Client: How does an antibody grip a site where acidic side chains surround exposed hydrophobic ones? It has to cover the greasy surface without leaving buried charges unpaired. My target is a (2Fe-2S) ferredoxin domain-containing protein from Actinomycetes.

Target: MSRRGTGPEEPTLTVCRGCCCGRTEKHPEVDHRAQLSALQATGVRVRVVDCLDACERSNVVVVSPSPAGRDAGARPVWLGGVLDVETTTEVAEWVRAGGPGVADPPGFLDLQVFSPSRRTRAEAEL

Starting Fv: VH: EVQLVESGGGLVQPGGSLRLSCAASGFTISSYYMHWVRQATGKGLEWVSGIAIQGNTRYPDSVKGRFTISRENAKNSLYLQMNSLRAGDTAVYYCARMGLSVSPPYHYKDVWGQGTTVTVSS VL: DIQMTQSPSTLSASVGDRVTITCRASQSISKYLAWYQQKPGKAPKLLIYKASNLQSGVPSRFSGSGSGTEFTLTISSLQPDDFATYYCKQSYRGITFGQGTKVEIK

This is the structural model for those sequences.
């Protein structure tokens, strides 16, 4: 049996699209469809979920470490306010460089990090 | 049109305080990274503060603990509170938005103000 | 912190000359490098972003190249409007400007 059951060799993205994330009413200036497509184009696994229960932070993206990143002690990184193209591009480039525990987040991504509640983190199953 | 206008510069003695303001028009400041950049006469550009979309802030060591960036979304305005001023803080201070536009057509849209002058002198 | 070193500090040139300015980063910054032009009494103006992309409205005689730690701004045929000071800026981790290169009339 291959070891694919422990997760991908690369980071994983979890993207909220349902509650308040990706909604034109809340963020009318953002091309939410183009944002999702840009993240999917990285080639890493993109998990699209209805809600990450952090609506005050929309749009939310969670970057989960690769196996190598977890071995280096990294945990999933929660990013809020992922709205502009520059921030979206920075997320894409971070996962391509290896993500948490392997590469530093480029630009100002580290300032978009927030700590979700313990309940929210547990319910996301990351 | 998209514009940033700084104000609040002036002459201040060492150890004093000053608050700079930056009024933004044509865009919502809370949707972008916003920055203060300074330039002493005849010198290069120095980044001195940034505020992220989520409100987290960053400072270089030269001003950390003395300067505070903030924004007031209701007024679409950015601020720099400067305390414990030194002669080395004498400069023109620019308010800046740096980064790509949020909607098509996507392009880099730096927006800089005209600058406001701070002079720290006995 | 990432240090950015420009060379030369000052460059004398004539109209029509090809001008090359280099910028070196103390560690890899991938392509997170921009070039700015500044004239006396004015705010900086963005010329090049992401190392090689020409900003809208900037003449095509400006070009940028490089990745990692070494970057170049080239002006293919210097014009009177191009006498100014040029700065590189890294945005890979925080923001750091180079110390500047002043392009003067020979």
């Amino acid at each position: 049996m291959s070891r694919r059951g422990t997760g991908p060799e690369e980071p994983t993205l979890t993207v909220c699209r349902g509650c308040c994330c990706g909604r034109t009413e809340k963020h009318p200036e953002v091309d939410h469809r183009a944002q999702l497509s840009a993240l999917q184009a990285t080639g890493v696994r993109v998990r699209v979920v209805d809600c990450l229960d952090a609506c005050e932070r929309s749009n939310v993206v969670v970057v989960s470490p690769s196996p190598a990143g977890r071995d280096a002690g990294a945990r999933p990184v929660w990013l809020g306010g992922v709205l502009d193209v520059e921030t979206t591009t920075e997320v894409a480039e971070w996962v391509r460089a290896g993500g948490p525990g392997v590469a530093d987040p480029p630009g100002f991504l580290d300032l978009q990090v927030f700590s979700p509640s313990r309940r929210t983190r547990a319910e996301a199953e990351l | 049109e998209v514009q940033l206008v700084e104000s609040g510069g002036g002459l201040v003695q060492p150890g004093g305080s000053l608050r700079l303001s930056c009024a933004a028009s044509g865009f919502t400041i809370s949707s972008y990274y916003m920055h203060w950049v300074r330039q002493a006469t005849g010198k290069g550009l120095e980044w001195v503060s940034g505020i992220a979309i989520q409100g987290n802030t960053r400072y270089p060591d030269s001003v950390k603990g003395r300067f505070t960036i903030s924004r007031e979304n209701a007024k679409n305005s950015l601020y720099l509170q400067m305390n414990s001023l030194r002669a080395g803080d004498t400069a023109v201070y620019y308010c800046a938005r740096m980064g790509l536009s949020v909607s098509p057509p996507y392009h880099y849209k730096d927006v800089w103000g005209q600058g406001t002058t701070v002079t720290v002198s006995s | 912190d990432i240090q950015m070193t420009q060379s030369p500090s000052t460059l004398s040139a004539s109209v029509g000359d090809r001008v090359t300015i280099t910028c070196r980063a103390s560690q890899s910054i991938s392509k997170y490098l921009a070039w700015y032009q500044q004239k006396p009494g004015k705010a900086p103006k963005l010329l090049i972003y992401k190392a090689s992309n020409l900003q809208s409205g900037v003449p095509s005689r400006f070009s940028g190249s490089g990745s990692g730690t070494e970057f170049t701004l080239t002006i293919s045929s210097l014009q009177p409007d191009d006498f100014a000071t040029y700065y590189c800026k890294q945005s890979y981790r925080g923001i750091t400007f180079g110390q500047g290169t002043k392009v003067e009339i020979k």

Consultant: Every structure and binding effect here is a model's prediction, with no assay behind it. Numbering runs sequentially along each chain.

Initially, heavy-chain Tyr33, His35 and Trp47 and light-chain Ile95 gather around target Phe108. CDR-H2 covers target Leu111 and Gln112, while salt bridges join heavy-chain Arg58 to target Asp110 and light-chain Lys50 to target Glu93.

Client: Would you expect heavy-chain L100F/Y108Q with light-chain K50R to help engagement?

Consultant: No, it should hinder engagement. In CDR-H3, Leu100 rests on target Val85 and Tyr108 hydrogen-bonds to target Glu86. The design alters both, along with the lysine facing target Glu93. It has no reliable pose, so I cannot say which contact suffers.

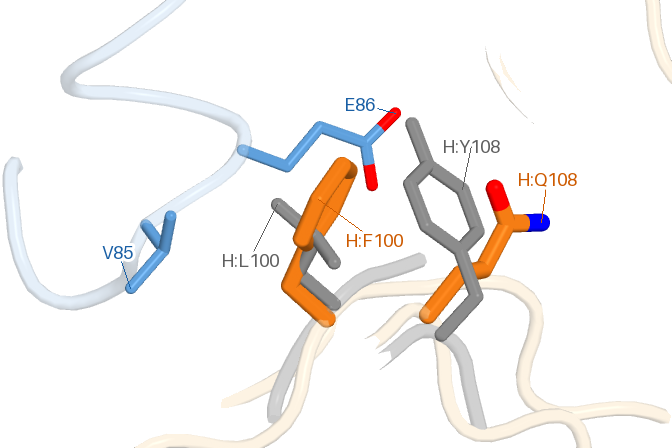
Heavy-chain L100F/Y108Q near target Val85 and Glu86, with old side chains gray, new ones orange and target residues blue. The close-ups each come from a single predicted structure, whose polar contacts are dashed; the text goes by what most predictions agree on, which may be fewer bonds.

Client: Is heavy-chain R58Q worth synthesizing for tighter binding?

Consultant: No, it is predicted to bind worse. Arg58 in CDR-H2 lies against target Phe108 and Leu111 while pairing with Asp110. Shorter, neutral glutamine cannot form that salt bridge, a plausible cause, although its own placement is uncertain.

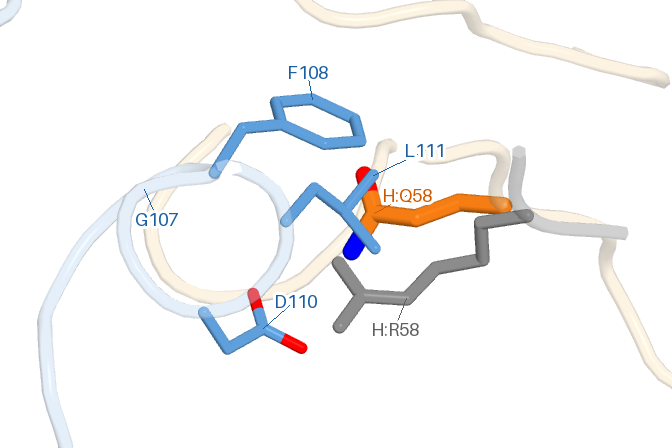
Heavy-chain R58Q laid onto the earlier pose, beside target Phe108, Asp110 and Leu111.

Client: Is heavy-chain T28V/Y106W with light-chain I95L an improvement over the best design so far?

Consultant: No, it is a predicted step backward. Originally, heavy-chain Thr28 grazes target Glu29, heavy-chain Tyr106 meets target Val85, and light-chain Ile95 meets target Phe108. Even related side chains differ in shape and may fit poorly, but there is no dependable pose to show whether that happens.

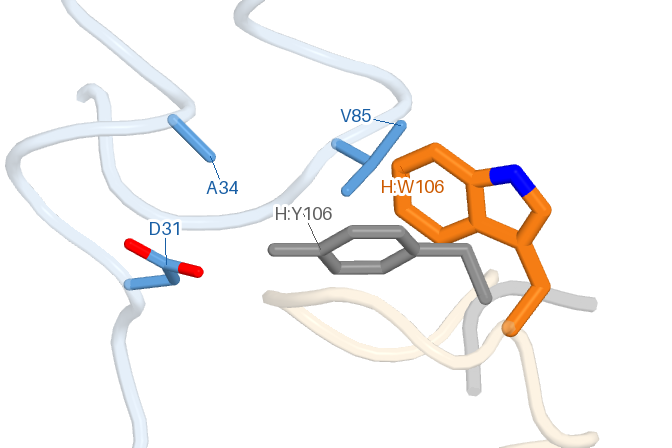
Heavy-chain Y106W with target Asp31, Ala34 and Val85.

Client: If we make heavy-chain Y33N/A52G/Q54D, do we lose affinity?

Consultant: Yes, predicted affinity falls sharply. Heavy-chain Tyr33 hydrogen-bonds to target Thr87 and contacts Phe108 and Gln112. In CDR-H2, Ala52 touches target Leu111 and Gln54 hydrogen-bonds to target Arg57. All three replacements are smaller, so lost packing is a reasonable guess, though the new contacts are unresolved.

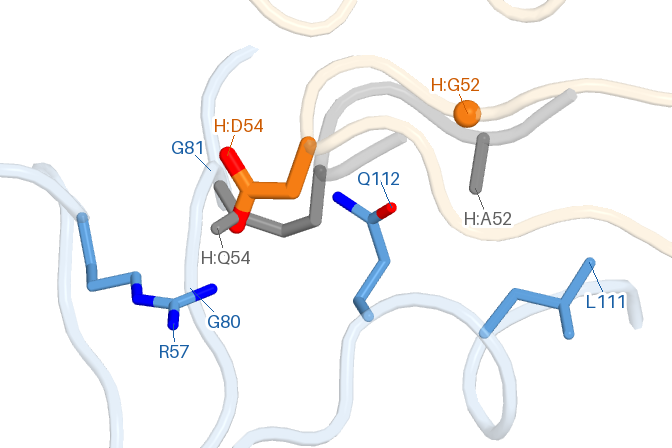
Heavy-chain A52G/Q54D laid onto the earlier pose, near target Arg57, Leu111 and Gln112.

Client: How does heavy-chain Q54L compare in affinity with the best design so far?

Consultant: It is predicted to outperform it by a wide margin, so we carry it forward. Glutamine touches target Gly80 and Gln112 and hydrogen-bonds to Arg57. Leucine gives up that bond but nestles against all three, reaches target Phe114, and adds a backbone hydrogen bond to Gln112. Heavy-chain Tyr33 also gains contacts with target Glu86 and Glu90. Leucine may suit this spot because even arginine and glutamine offer nonpolar stems to pack against.

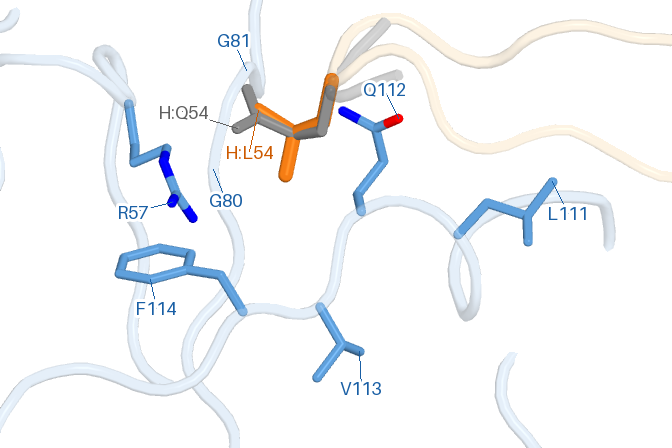
Heavy-chain Q54L among target Arg57, Gly80, Gln112 and Phe114.

Client: Would you expect light-chain G94I to help the binder engage?

Consultant: No, it should hinder engagement severely. This CDR-L3 glycine only brushes target Gly107 and Phe108. Isoleucine presses against Phe108, but heavy-chain Tyr33 loses its packing with target Glu86 and Glu90, while heavy-chain Pro104 picks up target Asp31. The added bulk may shift how the whole antibody sits.

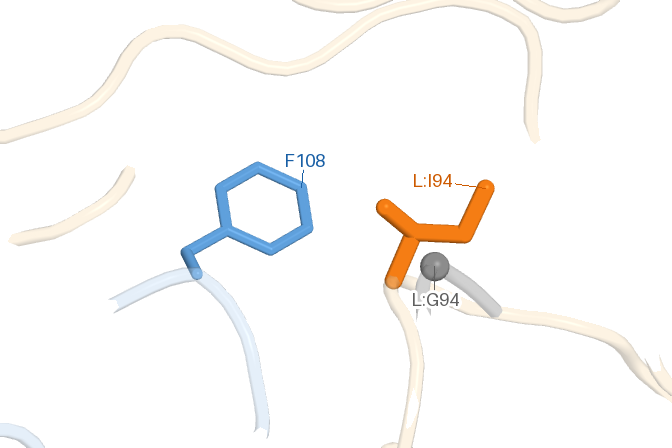
Light-chain G94I beside target Phe108.

Client: Is heavy-chain Y32F/Y33R with light-chain R93E worth making?

Consultant: No, I expect weaker binding. Heavy-chain Phe32 still meets target Asp84, and heavy-chain Arg33 forms salt bridges with target Glu86 and Glu90, where tyrosine packed. Light-chain position 93 stays marginal. However, heavy-chain Ile53 and Leu54 both lose backbone hydrogen bonds to target Gln112. The new charge pairs may not repay that loss and the cost of shedding water.

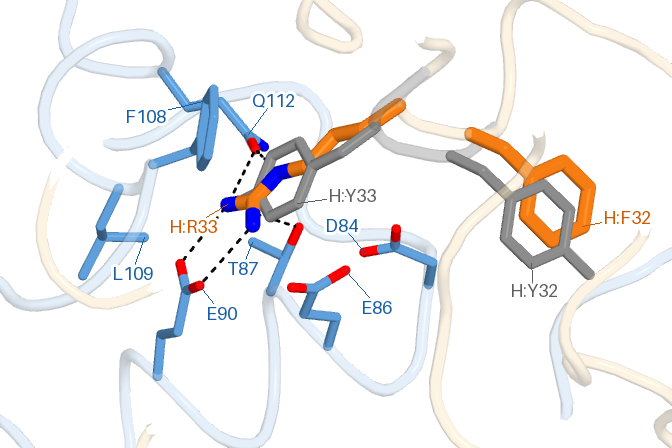
Heavy-chain Y32F/Y33R with target Asp84, Glu86, Glu90, Phe108 and Gln112.

Client: Does heavy-chain K109H improve on the best design so far?

Consultant: No, the prediction is a large step backward. Lys109 in CDR-H3 has no persistent target contact, and the variant cannot be placed reliably, so contacts do not explain this. Loop shape or the loss of positive charge could matter.

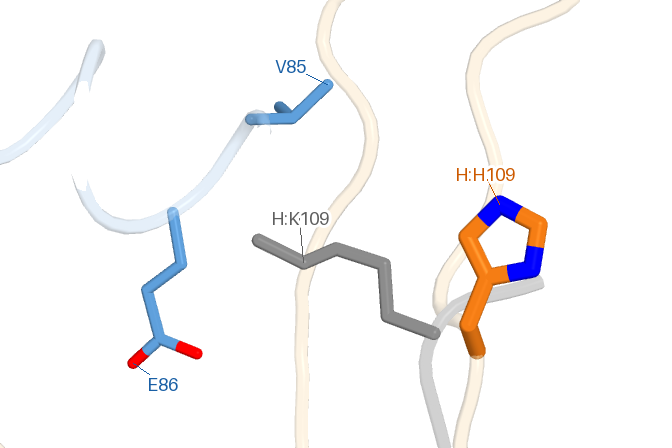
Heavy-chain K109H with target Val85 and Glu86.

Client: Does heavy-chain L100R cost us affinity?

Consultant: Yes, modelled affinity falls. In the best design so far, this leucine's backbone hydrogen-bonds to target Glu86. Arginine instead makes a salt bridge with Glu86 and leans on target Val85. Trading a backbone bond for a flexible charge pair appears unfavorable here.

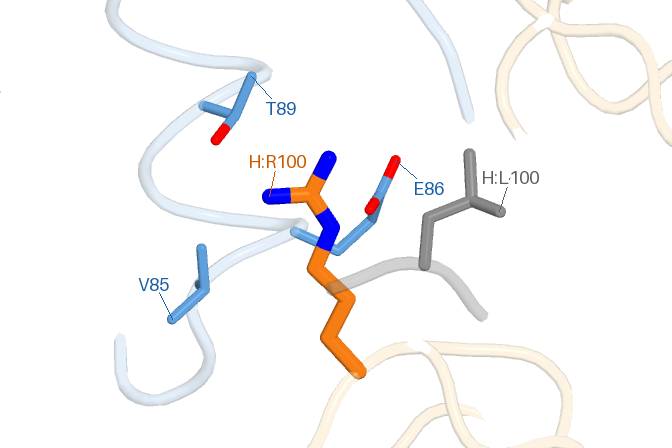
Heavy-chain L100R near target Val85, Glu86 and Thr89, with the old binder laid onto the new pose.

Client: How does heavy-chain I53T/L54Q/V102P compare with the best design so far?

Consultant: It falls far short in predicted affinity. In CDR-H2, Ile53 rests on target Gly81 and Leu83, whereas threonine hydrogen-bonds to the Gly81 backbone and Gln112. Restoring heavy-chain Gln54 forfeits packing against target Arg57 and Phe114. Heavy-chain position 102 only skims the target either way, though proline could constrain CDR-H3. These effects cannot be separated here.

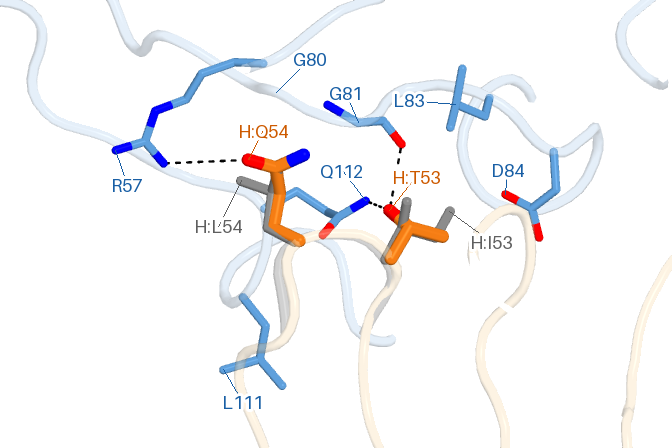
Heavy-chain I53T/L54Q with target Arg57, Gly81, Leu83 and Gln112.

Client: Would heavy-chain I53T/L54Q/P105E help engagement?

Consultant: No, predicted engagement is about unchanged, so we stay with Q54L alone. Heavy-chain Thr53 again bonds to target Gly81 and Gln112, while heavy-chain Gln54 now hydrogen-bonds to target Arg57 and the Gln112 backbone. Heavy-chain position 105 has no lasting contact before or after, but nearby Ser101 gains a backbone bond to target Glu86.

These bonds may offset losing leucine. Since the previous design shares I53T/L54Q, the gap between them points to harm from V102P, help from P105E, or both.

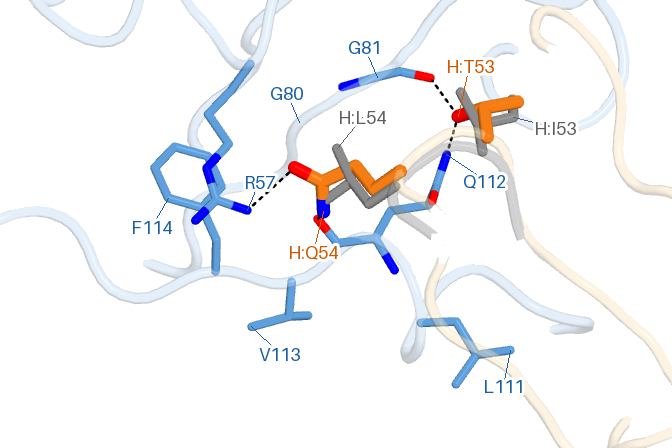
Heavy-chain I53T/L54Q with target Arg57, Gly81, Gln112 and Phe114.

Client: Is heavy-chain S31H/I53P/R58K worth synthesizing?

Consultant: No, it is expected to bind much worse. On the heavy chain, Lys58 keeps the salt bridge to target Asp110, but His31 loses serine's faint contacts and Tyr33 loses hydrogen bonds to target Thr87 and Glu90. Heavy-chain Pro53, which has no backbone NH, also lacks isoleucine's backbone bond to target Gln112. The missing bonds may contribute.

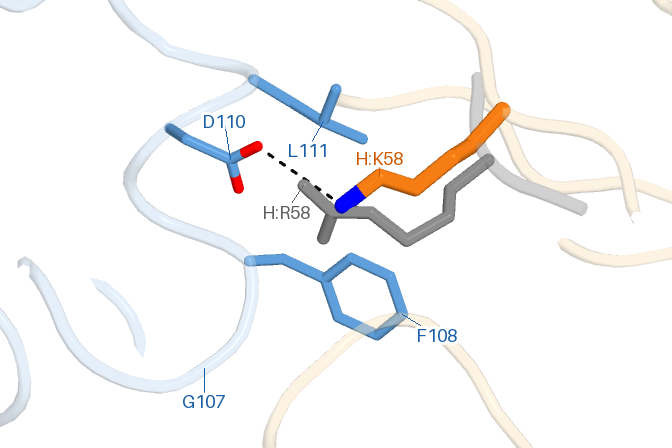
Heavy-chain R58K beside target Phe108, Asp110 and Leu111.

Client: Is heavy-chain I53N/L100F with light-chain Y32F an improvement?

Consultant: No, it is a major predicted setback. Heavy-chain Asn53 exchanges packing for hydrogen bonds to target Gly81 and Gln112, and neighboring Leu54 loses target Phe114. Heavy-chain Phe100 covers target Val85 and Glu86 without leucine's backbone bond. Light-chain Phe32 retains contact with target Glu93 and Pro106, so I suspect the heavy-chain edits, though none is isolated.

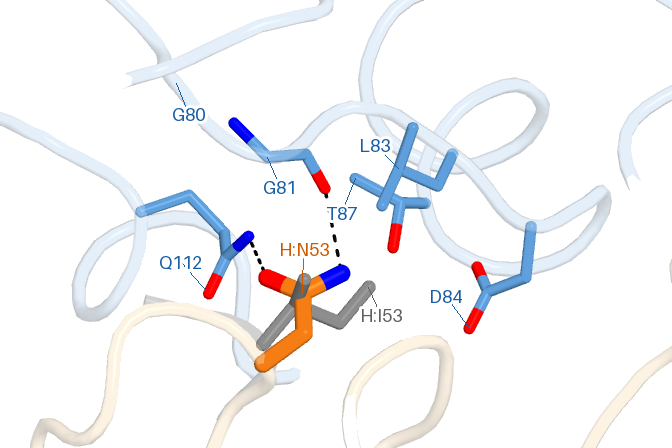
Heavy-chain I53N near target Gly81, Leu83 and Gln112.

Client: If we make heavy-chain Y33M/I53T/M98L, do we lose affinity?

Consultant: No, we are predicted to gain it, and all three edits join Q54L. Heavy-chain Met33 keeps only target Phe108 among tyrosine's partners, so those hydrogen bonds appear dispensable in this combination. Heavy-chain Thr53 both packs against and hydrogen-bonds to target Gly81, and bonds to Gln112. Its branched shape and hydroxyl may suit this partly polar surface.

Heavy-chain Arg58 gains contact with target Phe108, although heavy-chain Leu54 loses its backbone bond. Neither residue at heavy-chain position 98 steadily touches the target. The credit belongs to the set.

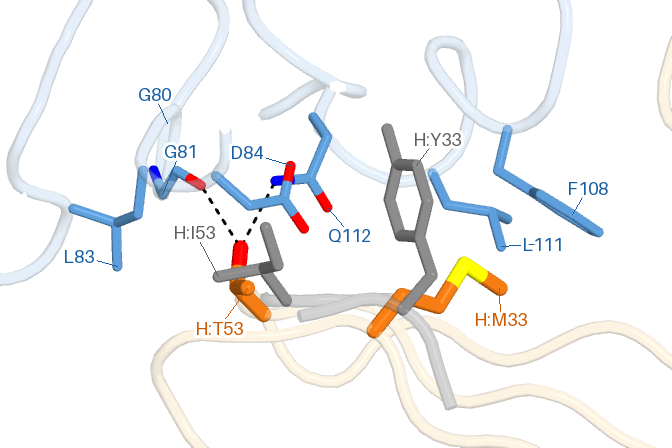
Heavy-chain Y33M/I53T with target Gly81, Phe108 and Gln112.

Client: How does heavy-chain S31T/G99K with light-chain K31S compare in affinity?

Consultant: It is predicted to outperform the best design so far, and we keep these edits. Heavy-chain Thr31, like serine, only grazes the target. Heavy-chain Lys99 just reaches target Glu86, where glycine had no stable contact, and light-chain position 31 stays off the interface.

The clearer changes lie elsewhere on the heavy chain: Tyr32 meets target Asp84, and Leu54 and Leu100 regain backbone bonds to target Gln112 and Glu86 respectively, while CDR-H3 gives up some packing. Loop repositioning or extra positive charge near the acids could explain the gain.

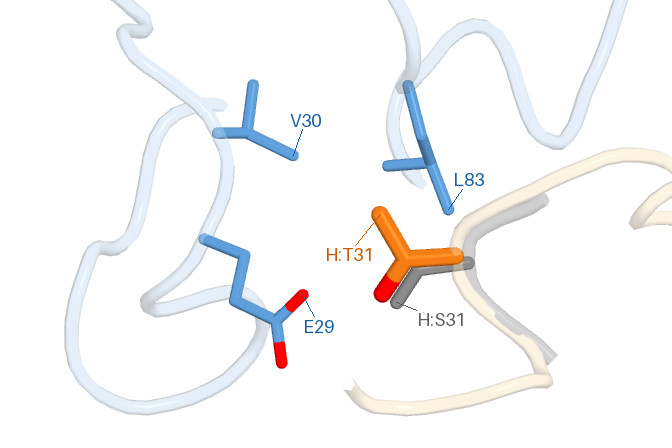
Heavy-chain S31T near target Glu29, Val30 and Leu83.

Client: Would you expect heavy-chain T28Y/Y32I/R58Y to help engagement?

Consultant: No, it should hinder engagement greatly. The two CDR-H1 edits remove hydrogen bonds to target Glu29 and loosen contact with Asp84. Heavy-chain Tyr58 keeps target Leu111 but loses Phe108 and the Asp110 salt bridge. Light-chain Arg93 pairs with that aspartate instead, apparently without making up the difference.

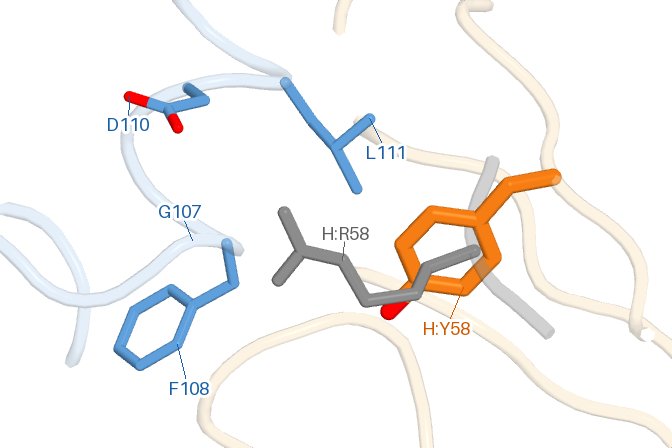
Heavy-chain R58Y beside target Phe108, Asp110 and Leu111.

Client: Which design comes out best overall?

Consultant: The one with heavy-chain S31T/Y33M/I53T/Q54L/M98L/G99K and light-chain K31S. Its predicted binding is far better than the start's, and its interface is modelled with confidence.

Sequence: VH: EVQLVESGGGLVQPGGSLRLSCAASGFTISTYMMHWVRQATGKGLEWVSGIATLGNTRYPDSVKGRFTISRENAKNSLYLQMNSLRAGDTAVYYCARLKLSVSPPYHYKDVWGQGTTVTVSS VL: DIQMTQSPSTLSASVGDRVTITCRASQSISSYLAWYQQKPGKAPKLLIYKASNLQSGVPSRFSGSGSGTEFTLTISSLQPDDFATYYCKQSYRGITFGQGTKVEIK

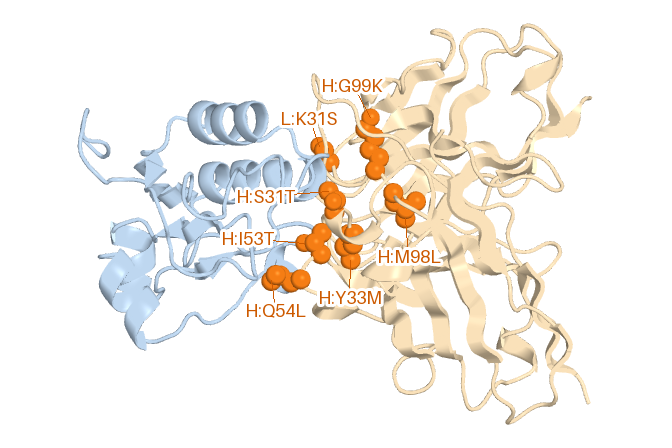
The final complex, with the target pale blue, the binder pale orange and side chains that differ from the start as orange spheres.

Client: What does this target want from a binder?

Consultant: The predictions favor a hydrophobic center edged with hydrogen bonds and specific charge pairs. Heavy-chain Met33, His35, Trp47 and Leu100 and light-chain Ile95 enclose target Phe108. In CDR-H2, the clearest preferences are nonpolar leucine at 54, reaching target Phe114, and a long, positive side chain at 58, with arginine pairing with target Asp110. Small, polar threonine fits at heavy-chain 53, though its support comes only from combinations.

Around the edge, heavy-chain Thr28 and Tyr32 hydrogen-bond to target Glu29, the backbone of heavy-chain residues 100 to 102 holds target Glu86, and light-chain Lys50 and Arg93 pair with target Glu93 and Asp104.

The predictions disfavor isoleucine's bulk at light-chain Gly94, neutralizing heavy-chain Arg58, and histidine at heavy-chain Lys109. Prolines at heavy-chain 53 and 102 are suspect, on weaker evidence. They also caution against adding salt bridges simply because the site is acidic: both designs that aim a new arginine at target Glu86 lose backbone hydrogen bonds and are expected to bind worse.